# Fitting an antibody to a HicA family toxin

How can a binder cover exposed hydrophobic side chains when arginines and lysines stand among them? Burying nonpolar surface is favorable, but taking water from a charged group is costly unless a partner replaces it. This is the problem posed by the target, a type II toxin-antitoxin system HicA family toxin from Planctomycetota.

Target sequence: MKRLSGKDMCRALERKGWRFARIKSSHHIYISPDGLRSVPVPVHGNKTLPIGTQRVFMRQTGLSTADL

Starting antibody Fv: VH: EVKLEESGAELVRPGASVTLSCAASGYTFTDYDMHWVKQPPVGGLEWIGTLNPYYGTAAYNQNFKGRATLTADKSSSTAYMELRSLTSEDSAVYYCTRLTFDIIDDEIVRYLDYWGQGTSVTVSS VL: DIQMTQSPSSLSASLGGKVTITCQSSQDIYKNLGWYQHKPGKGPRLLIHYASRPEPDIPSRFSGSGSGRDYSFSISNLEPEDTATYYCLQGYSFPFTFGAGTKLELK

A model of the two together, with the target as the first chain:
């Protein structure tokens, strides 16, 4: 599975229609296209997300490996 | 100190509308989604919907079938819920409550951490 | 929608005793479960989030556990102020859903 940084995750979400809402601490908050969900993406420069965190984001947002 | 101060009790007639307010203080209003919850006189708590105060977007429980509208005023840090076409079944206490989140064990965790005192709405026939 | 099955619906217990309340979700909620105390005339109070993490200033006699679909909440060393209705809430997906509640009365 392609490993993403927090910034890469934000770009992947944007490509799928998620919208940036705000930054809270190191978390970039994104809202789903239908407005029903928000997710806090941890962004630490170009540092790769822990694999467990990336998997949770994919489960919670519906991103597939093809979307990475 | 986080506070959610709700508007006072309402006595309304069937078919009318009511607007409830929730004034937030002690935190940055646009950083946290505001949720609303119904407590009927009999039965348990029911989730009404969520408002993103940054964009002003909202999502609703289907049980409220377009009768509820959630809005916010950023300048006063106040969230609002309008309930329309009221019936006796809408007689309840209504709470505003703040959504927060954390990342624990890599999981995104969401919970309602602060609540208003509740607004009683009585719909008399 | 995720259903939350809470039991029992009511409890009667003695001061100093212990009670346990359970909630079962209709699907895995990945510990996105909170326990709330609700007293008449007041807003609900969050006691525990993430199934087992107490909020600041919550007495240690309140505890929670569980994972997957099965969750438990216990109060030990019961005190008179523990008389309340207790709810679980899943915060995993909309609509957020509560258990039906457990009314606790002390003898």
């Amino acid at each position: 599975m392609k490993r993403l940084s927090g910034k890469d995750m934000c770009r992947a979400l944007e490509r799928k229609g998620w919208r940036f809402a705000r930054i809270k601490s190191s978390h970039h908050i994104y809202i789903s296209p239908d407005g029903l969900r928000s997710v806090p993406v941890p962004v630490h420069g170009n540092k790769t997300l822990p694999i467990g965190t990336q998997r949770v984001f994919m489960r919670q947002t519906g991103l597939s490996t093809a979307d990475l | 100190e986080v506070k959610l101060e709700e508007s006072g009790a309402e006595l309304v007639r069937p078919g009318a509308s009511v607007t409830l307010s929730c004034a937030a203080s002690g935190y940055t209003f646009t950083d946290y989604d505001m949720h609303w919850v119904k407590q009927p006189p009999v039965g348990g708590l029911e989730w009404i919907g969520t408002l993103n105060p940054y964009y002003g977007t909202a999502a609703y429980n289907q049980n409220f079938k377009g009768r509820a509208t959630l809005t916010a005023d950023k300048s006063s840090s106040t969230a609002y819920m309008e309930l329309r076409s009221l019936t006796s079944e809408d007689s309840a206490v209504y709470y505003c409550t703040r959504l927060t989140f954390d990342i624990i064990d890599d999981e995104i965790v969401r919970y309602l951490d602060y609540w208003g005192q509740g607004t009683s709405v009585t719909v008399s026939s | 929608d995720i259903q939350m099955t809470q039991s029992p619906s009511s409890l009667s217990a003695s001061l100093g005793g212990k009670v346990t309340i359970t909630c079962q979700s209709s699907q895995d909620i990945y510990k996105n479960l909170g326990w709330y105390q609700h007293k008449p005339g007041k807003g609900p109070r969050l006691l525990i989030h993430y199934a087992s993490r107490p909020e600041p200033d919550i007495p240690s006699r309140f505890s929670g556990s569980g994972s997957g679909r099965d969750y438990s909440f216990s109060i030990s060393n019961l005190e008179p102020e523990d008389t309340a209705t207790y709810y679980c809430l899943q915060g995993y997906s909309f609509p957020f859903t509560f258990g039906a509640g457990t009314k606790l009365e002390l003898k």

The structures and effects are computational: a prediction, not an assay, decides each outcome. The prefixes H: and L: mark the binder's heavy and light chains, each numbered sequentially, and target residues carry no prefix.

At the start, CDR-H3 reaches across the target's strands to the helix bearing V56, R59 and Q60, which the light chain also touches. CDR-H1 meets R22 and K24, while CDR-H2 lies against I31 and L36. Each candidate is built on the running best, initially this design, and compared with it.

## The light chain and the target helix

The first candidate combines L:Y30N and L:Y92L, and I would call the pair a heavy loser in predicted binding. Beforehand, L:Y30 in CDR-L1 rests against R59, and L:Y92 in CDR-L3 hydrogen-bonds to the same arginine. The candidate cannot be placed reliably on the target. Removing both rings may leave R59 poorly supported, but neither substitution can be blamed alone.

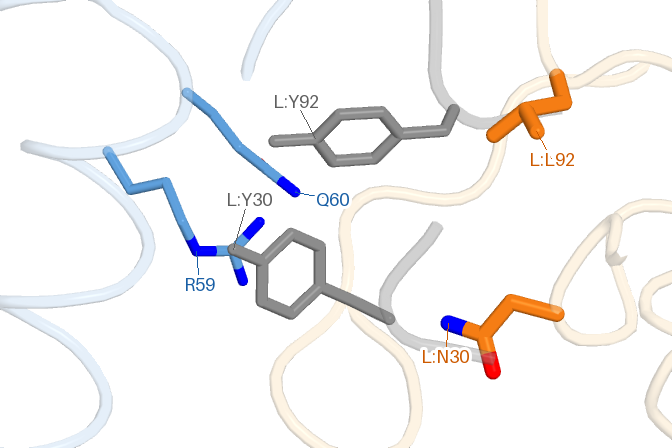
L:Y92L and L:Y30N beside R59 and Q60, with old side chains gray, new ones orange and target residues blue. These views use one predicted model apiece and draw its polar contacts as dashes; the text follows the consensus of the predictions, so the two can differ.

Introduce H:D33N with L:Y92E and what you get is an improvement in predicted binding. L:E92 keeps the backbone hydrogen bond to R37, forms a salt bridge with R59 and hydrogen-bonds to Q60. In CDR-H1, H:N33 exchanges the aspartate's salt bridge with R22 for a hydrogen bond to the L36 backbone. A carboxylate plausibly suits R59 better than a hydroxyl does, although either substitution could supply the gain. Both enter the running best.

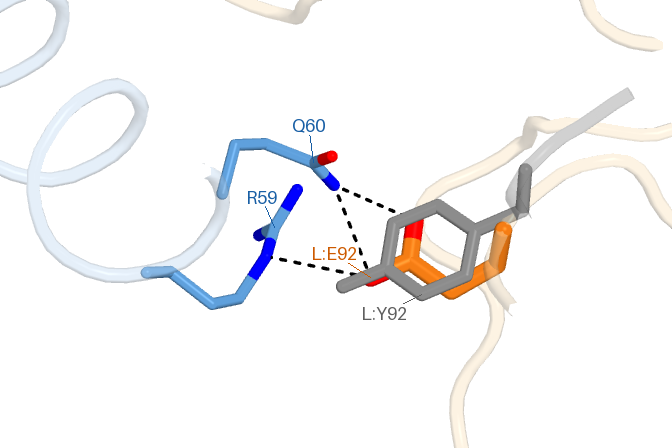
L:Y92E with target residues R59 and Q60.

With L:Y30Q, the binder is predicted to hold the target less firmly. Glutamine finds no lasting contact where tyrosine lay against R59, and L:E92 loses its hydrogen bond to Q60. A flat ring probably offers arginine a surface that a flexible amide cannot.

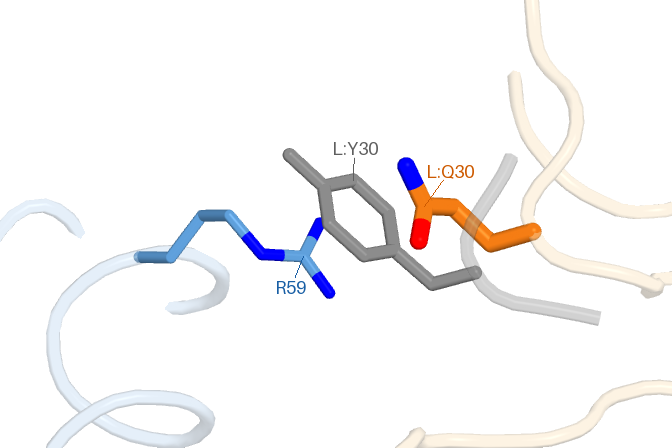
L:Y30Q with target residue R59.

Where H:Y55A and L:E92S are made together, modelled affinity slips. H:Y55 in CDR-H2 covers R19, I31 and G35, whereas alanine only grazes R19 and I31. Serine gives up the glutamate's bonds to R59 and Q60 and scarcely reaches R37. Packing and charge pairing are lost together, so their costs cannot be separated.

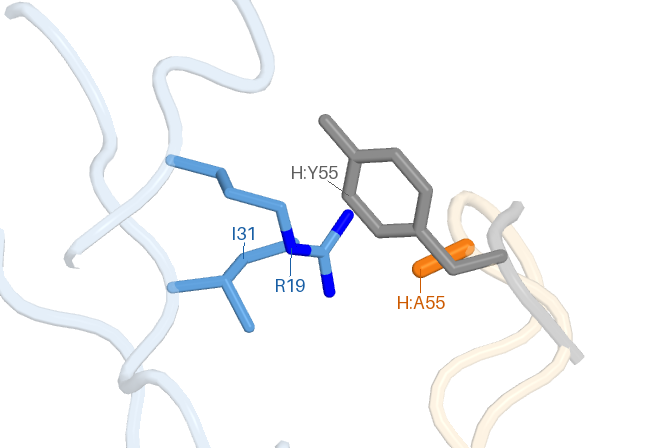
H:Y55A near R19 and I31, with the old binder laid onto the new pose.

L:E92R, applied to the running best, yields a far looser binder in the prediction, with no dependable placement on the target. The substitution reverses the charge that paired with R59, so repulsion between the arginines is the likely cause.

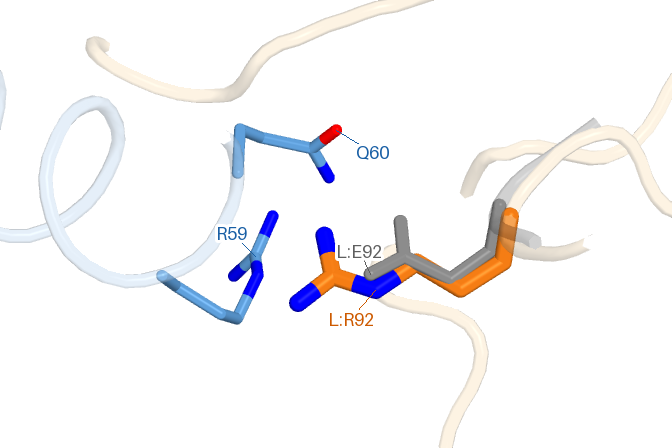
L:E92R near R59 and Q60, with the candidate laid onto the earlier design's pose.

## Around the target's arginines

I would call H:R110F, in CDR-H3, a large loss for predicted binding. The original arginine sits near the like charge of R37, which looks unfavorable, but it also hydrogen-bonds to Q60. Phenylalanine cannot make that bond, and no convincing complex emerges. The polar contact may be worth more than relief from repulsion, or the ring may simply fit badly.

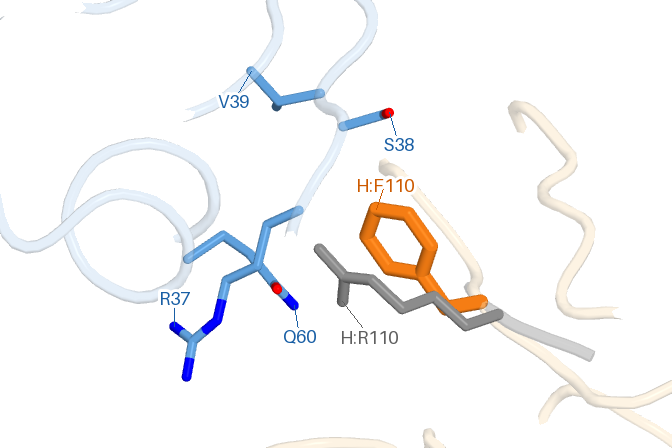
H:R110F among target residues R37, S38, V39 and Q60.

Introduce H:D31H with L:Y30K and the result is a steep decline in computed binding. In the running best, H:D31 of CDR-H1 holds R22 through packing, a backbone hydrogen bond and a salt bridge. Histidine removes that negative charge, while lysine replaces the ring beside R59 with a positive one. Either could hurt, and the candidate's placement is too uncertain to say which does.

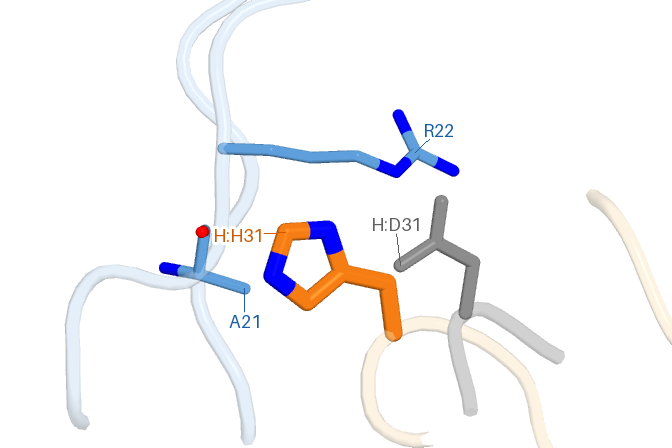
H:D31H with target residues A21 and R22.

## CDR-H2 and the loop around G35

With H:T57Q, the binder is expected to hold the target about as firmly as before. Threonine hydrogen-bonds to the D34 backbone. Glutamine reaches further, bonding to R19 and the backbones of P33, D34 and G35. These additions bring no clear benefit, perhaps because they only repay the cost of shedding water and immobilizing a long side chain. The running best keeps threonine.

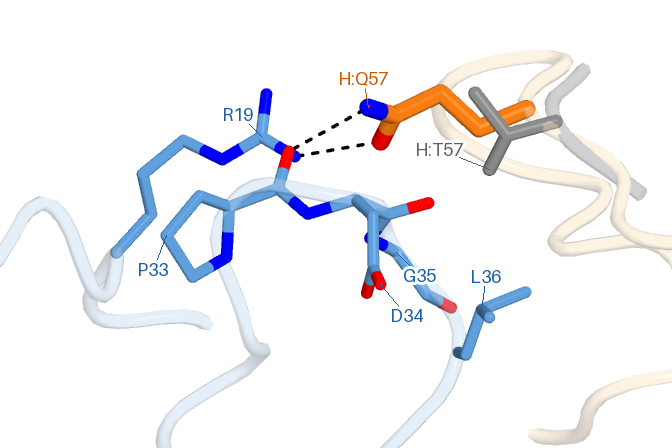
H:T57Q beside R19 and the target segment from P33 to L36.

Where H:T57V is made instead, predicted affinity climbs sharply. Valine has nearly the shape of threonine, with a methyl in place of the hydroxyl. It gives up the bond to D34 and settles against G35 and L36, while H:I103 gains contact with F57. Taken with the glutamine result, this suggests that the loop rewards compact nonpolar packing more than added hydrogen bonds. H:V57 joins the running best.

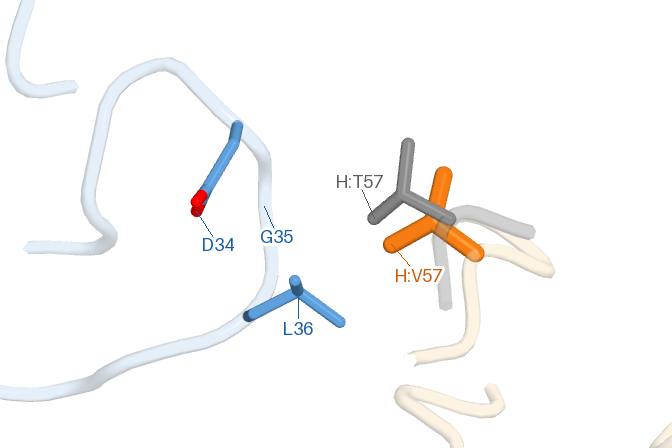
H:T57V with target residues D34, G35 and L36.

## The hydrophobic center and its flanks

L:Y30V yields a binder predicted to be far looser. Valine only brushes R59, where tyrosine lay against it, and the bond from L:E92 to Q60 disappears, as it does with glutamine. Since both a polar and a nonpolar replacement fall short, the ring's reach and breadth seem to matter.

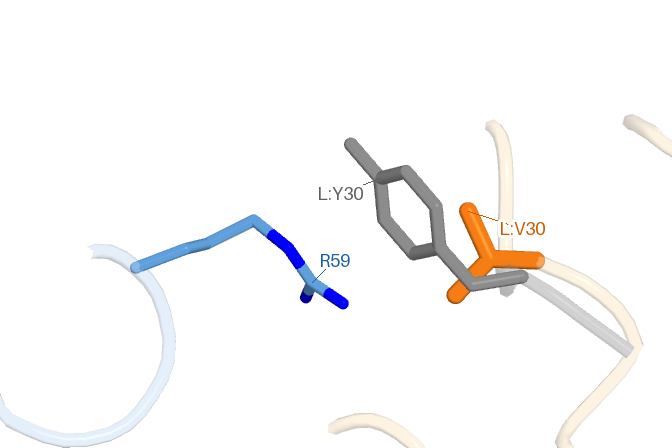
L:Y30V with target residue R59.

I would call H:Y32D with H:I108L a major setback for modelled binding. In CDR-H1, aspartate loses the tyrosine's hydrogen bond to K24 and finds no stable partner, despite being opposite in charge to the lysine. In CDR-H3, leucine retains V39, P40 and Q60 but loses the isoleucine's contact with V56 and F57. Branching may govern the fit there, though the pair does not isolate its effect.

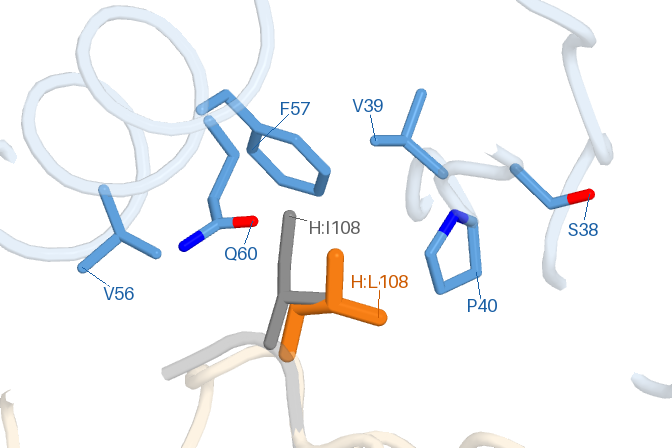
H:I108L among target residues S38, V39, P40, V56, F57 and Q60.

Introduce H:A58R in CDR-H2 and predicted binding falls steeply. Alanine only skims L36, and arginine does no more with D34. Elsewhere some contacts form, but H:N33 and H:N52 lose their hydrogen bonds to the target loop's backbone, and H:Y32 loses its bond to K24. The bulky side chain may shift how the binder sits.

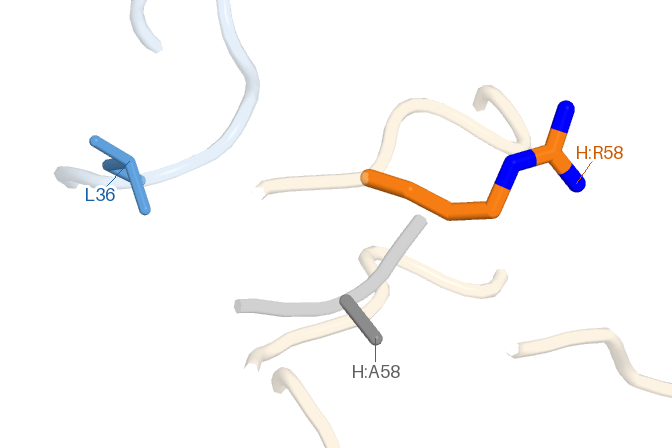
H:A58R with target residue L36.

With H:D31T, the modelled binder holds the target far less firmly. Threonine still touches R22, but the salt bridge and backbone hydrogen bond are gone, as is the neighboring bond from H:Y32 to K24. Packing alone appears insufficient here.

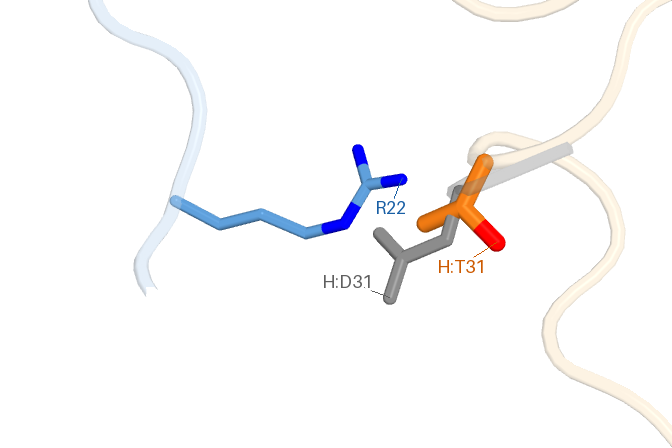
H:D31T with target residue R22.

Where H:I103V is made in CDR-H3, computed affinity slips. Isoleucine spans P40, P42 and F57, whereas valine, a carbon smaller, keeps only P40. The shorter side chain probably leaves part of this nonpolar patch uncovered.

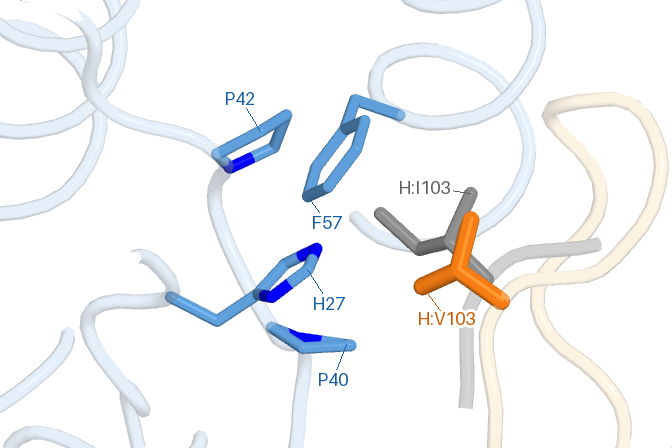
H:I103V among target residues H27, P40, P42 and F57.

H:D31P, applied to the running best, yields a much looser predicted binder. Like threonine, proline stays against R22 without the salt bridge or backbone hydrogen bond, and H:Y32 again releases K24. A new bond from H:Y55 to R19 does not compensate. Proline also constrains the backbone, but the missing carboxylate is the simpler explanation for both results.

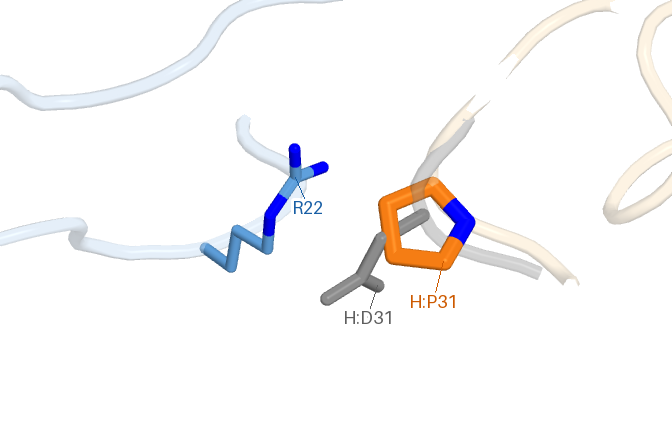
H:D31P with target residue R22.

I would call H:I103L a winner for predicted binding. Leucine keeps only P42 from the isoleucine's contacts with P40, P42 and F57, so the contacts do not readily explain the gain. Unlike valine, it preserves both the side chain's volume and its reach to P42, which may be what matters. H:L103 enters the running best.

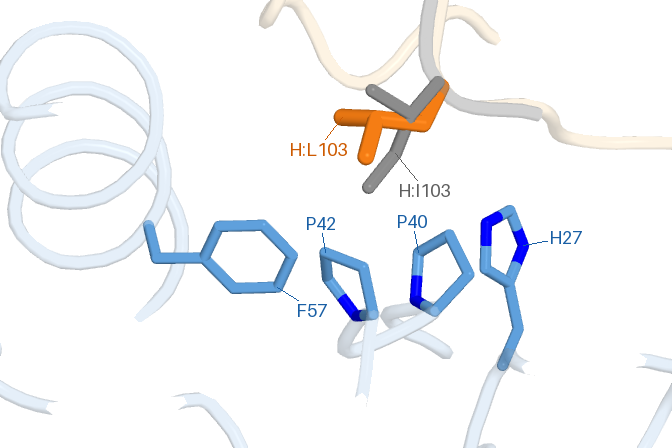
H:I103L among target residues H27, P40, P42 and F57.

Introduce H:V57Y with L:Y30E and what you get is a large decline in predicted binding, with no trustworthy arrangement of the complex. Tyrosine may be too bulky where valine fits against G35 and L36. Glutamate could in principle pair with R59, but it removes the ring that rests there. Either substitution may be responsible, and neither is kept.

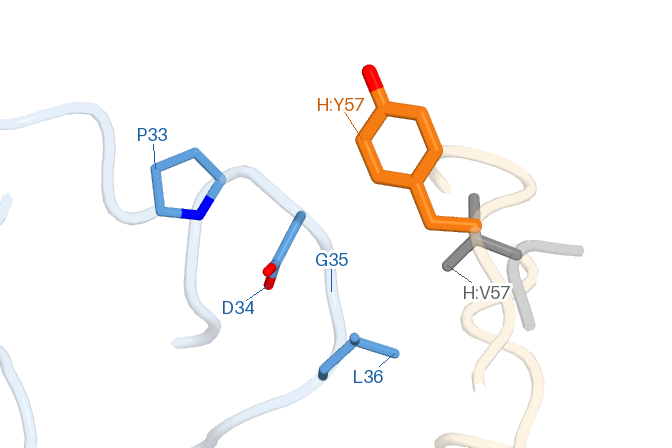
H:V57Y with target residues P33, D34, G35 and L36.

## The interface as a whole

The best design carries H:D33N, H:T57V, H:I103L and L:Y92E. It is predicted to bind far better than the starting antibody, and its interface is modelled with confidence.

Final sequence: VH: EVKLEESGAELVRPGASVTLSCAASGYTFTDYNMHWVKQPPVGGLEWIGTLNPYYGVAAYNQNFKGRATLTADKSSSTAYMELRSLTSEDSAVYYCTRLTFDLIDDEIVRYLDYWGQGTSVTVSS VL: DIQMTQSPSSLSASLGGKVTITCQSSQDIYKNLGWYQHKPGKGPRLLIHYASRPEPDIPSRFSGSGSGRDYSFSISNLEPEDTATYYCLQGESFPFTFGAGTKLELK

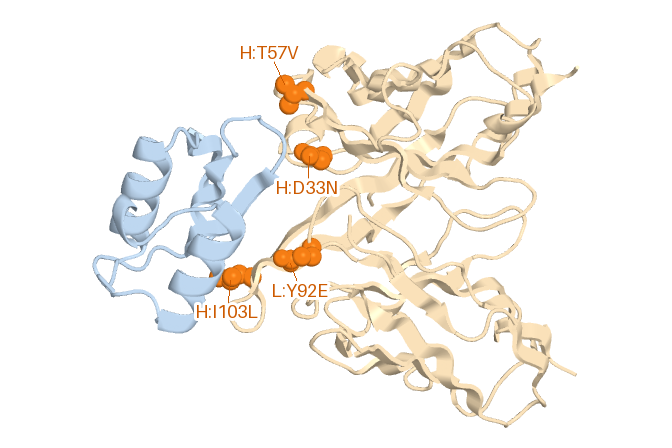
The whole final complex, with the target pale blue, the binder pale orange and side chains that differ from the start as orange spheres.

The predictions favor a nonpolar center flanked by partners for the target's arginines. In that center, H:F101 covers I29, S38 and P40, H:I108 bridges strand and helix, and H:L103 meets P42, where leucine outperforms isoleucine and valine. Against G35 and L36, compact, nonpolar H:V57 is preferred, with small H:A58 beside it.

On the flanks, the predictions favor acids at H:D31, facing R22, and at L:E92, which joins H:E107 in pairing with R59. They also favor the aromatic ring of L:Y30 against R59 and the hydrogen bond from H:R110 to Q60. The changes to avoid are removing or reversing the charges of H:D31 and L:E92, giving up the L:Y30 ring, shortening H:L103, and placing arginine at H:A58 or phenylalanine at H:R110. Against this target, matching shape and charge appears more useful than simply adding contacts.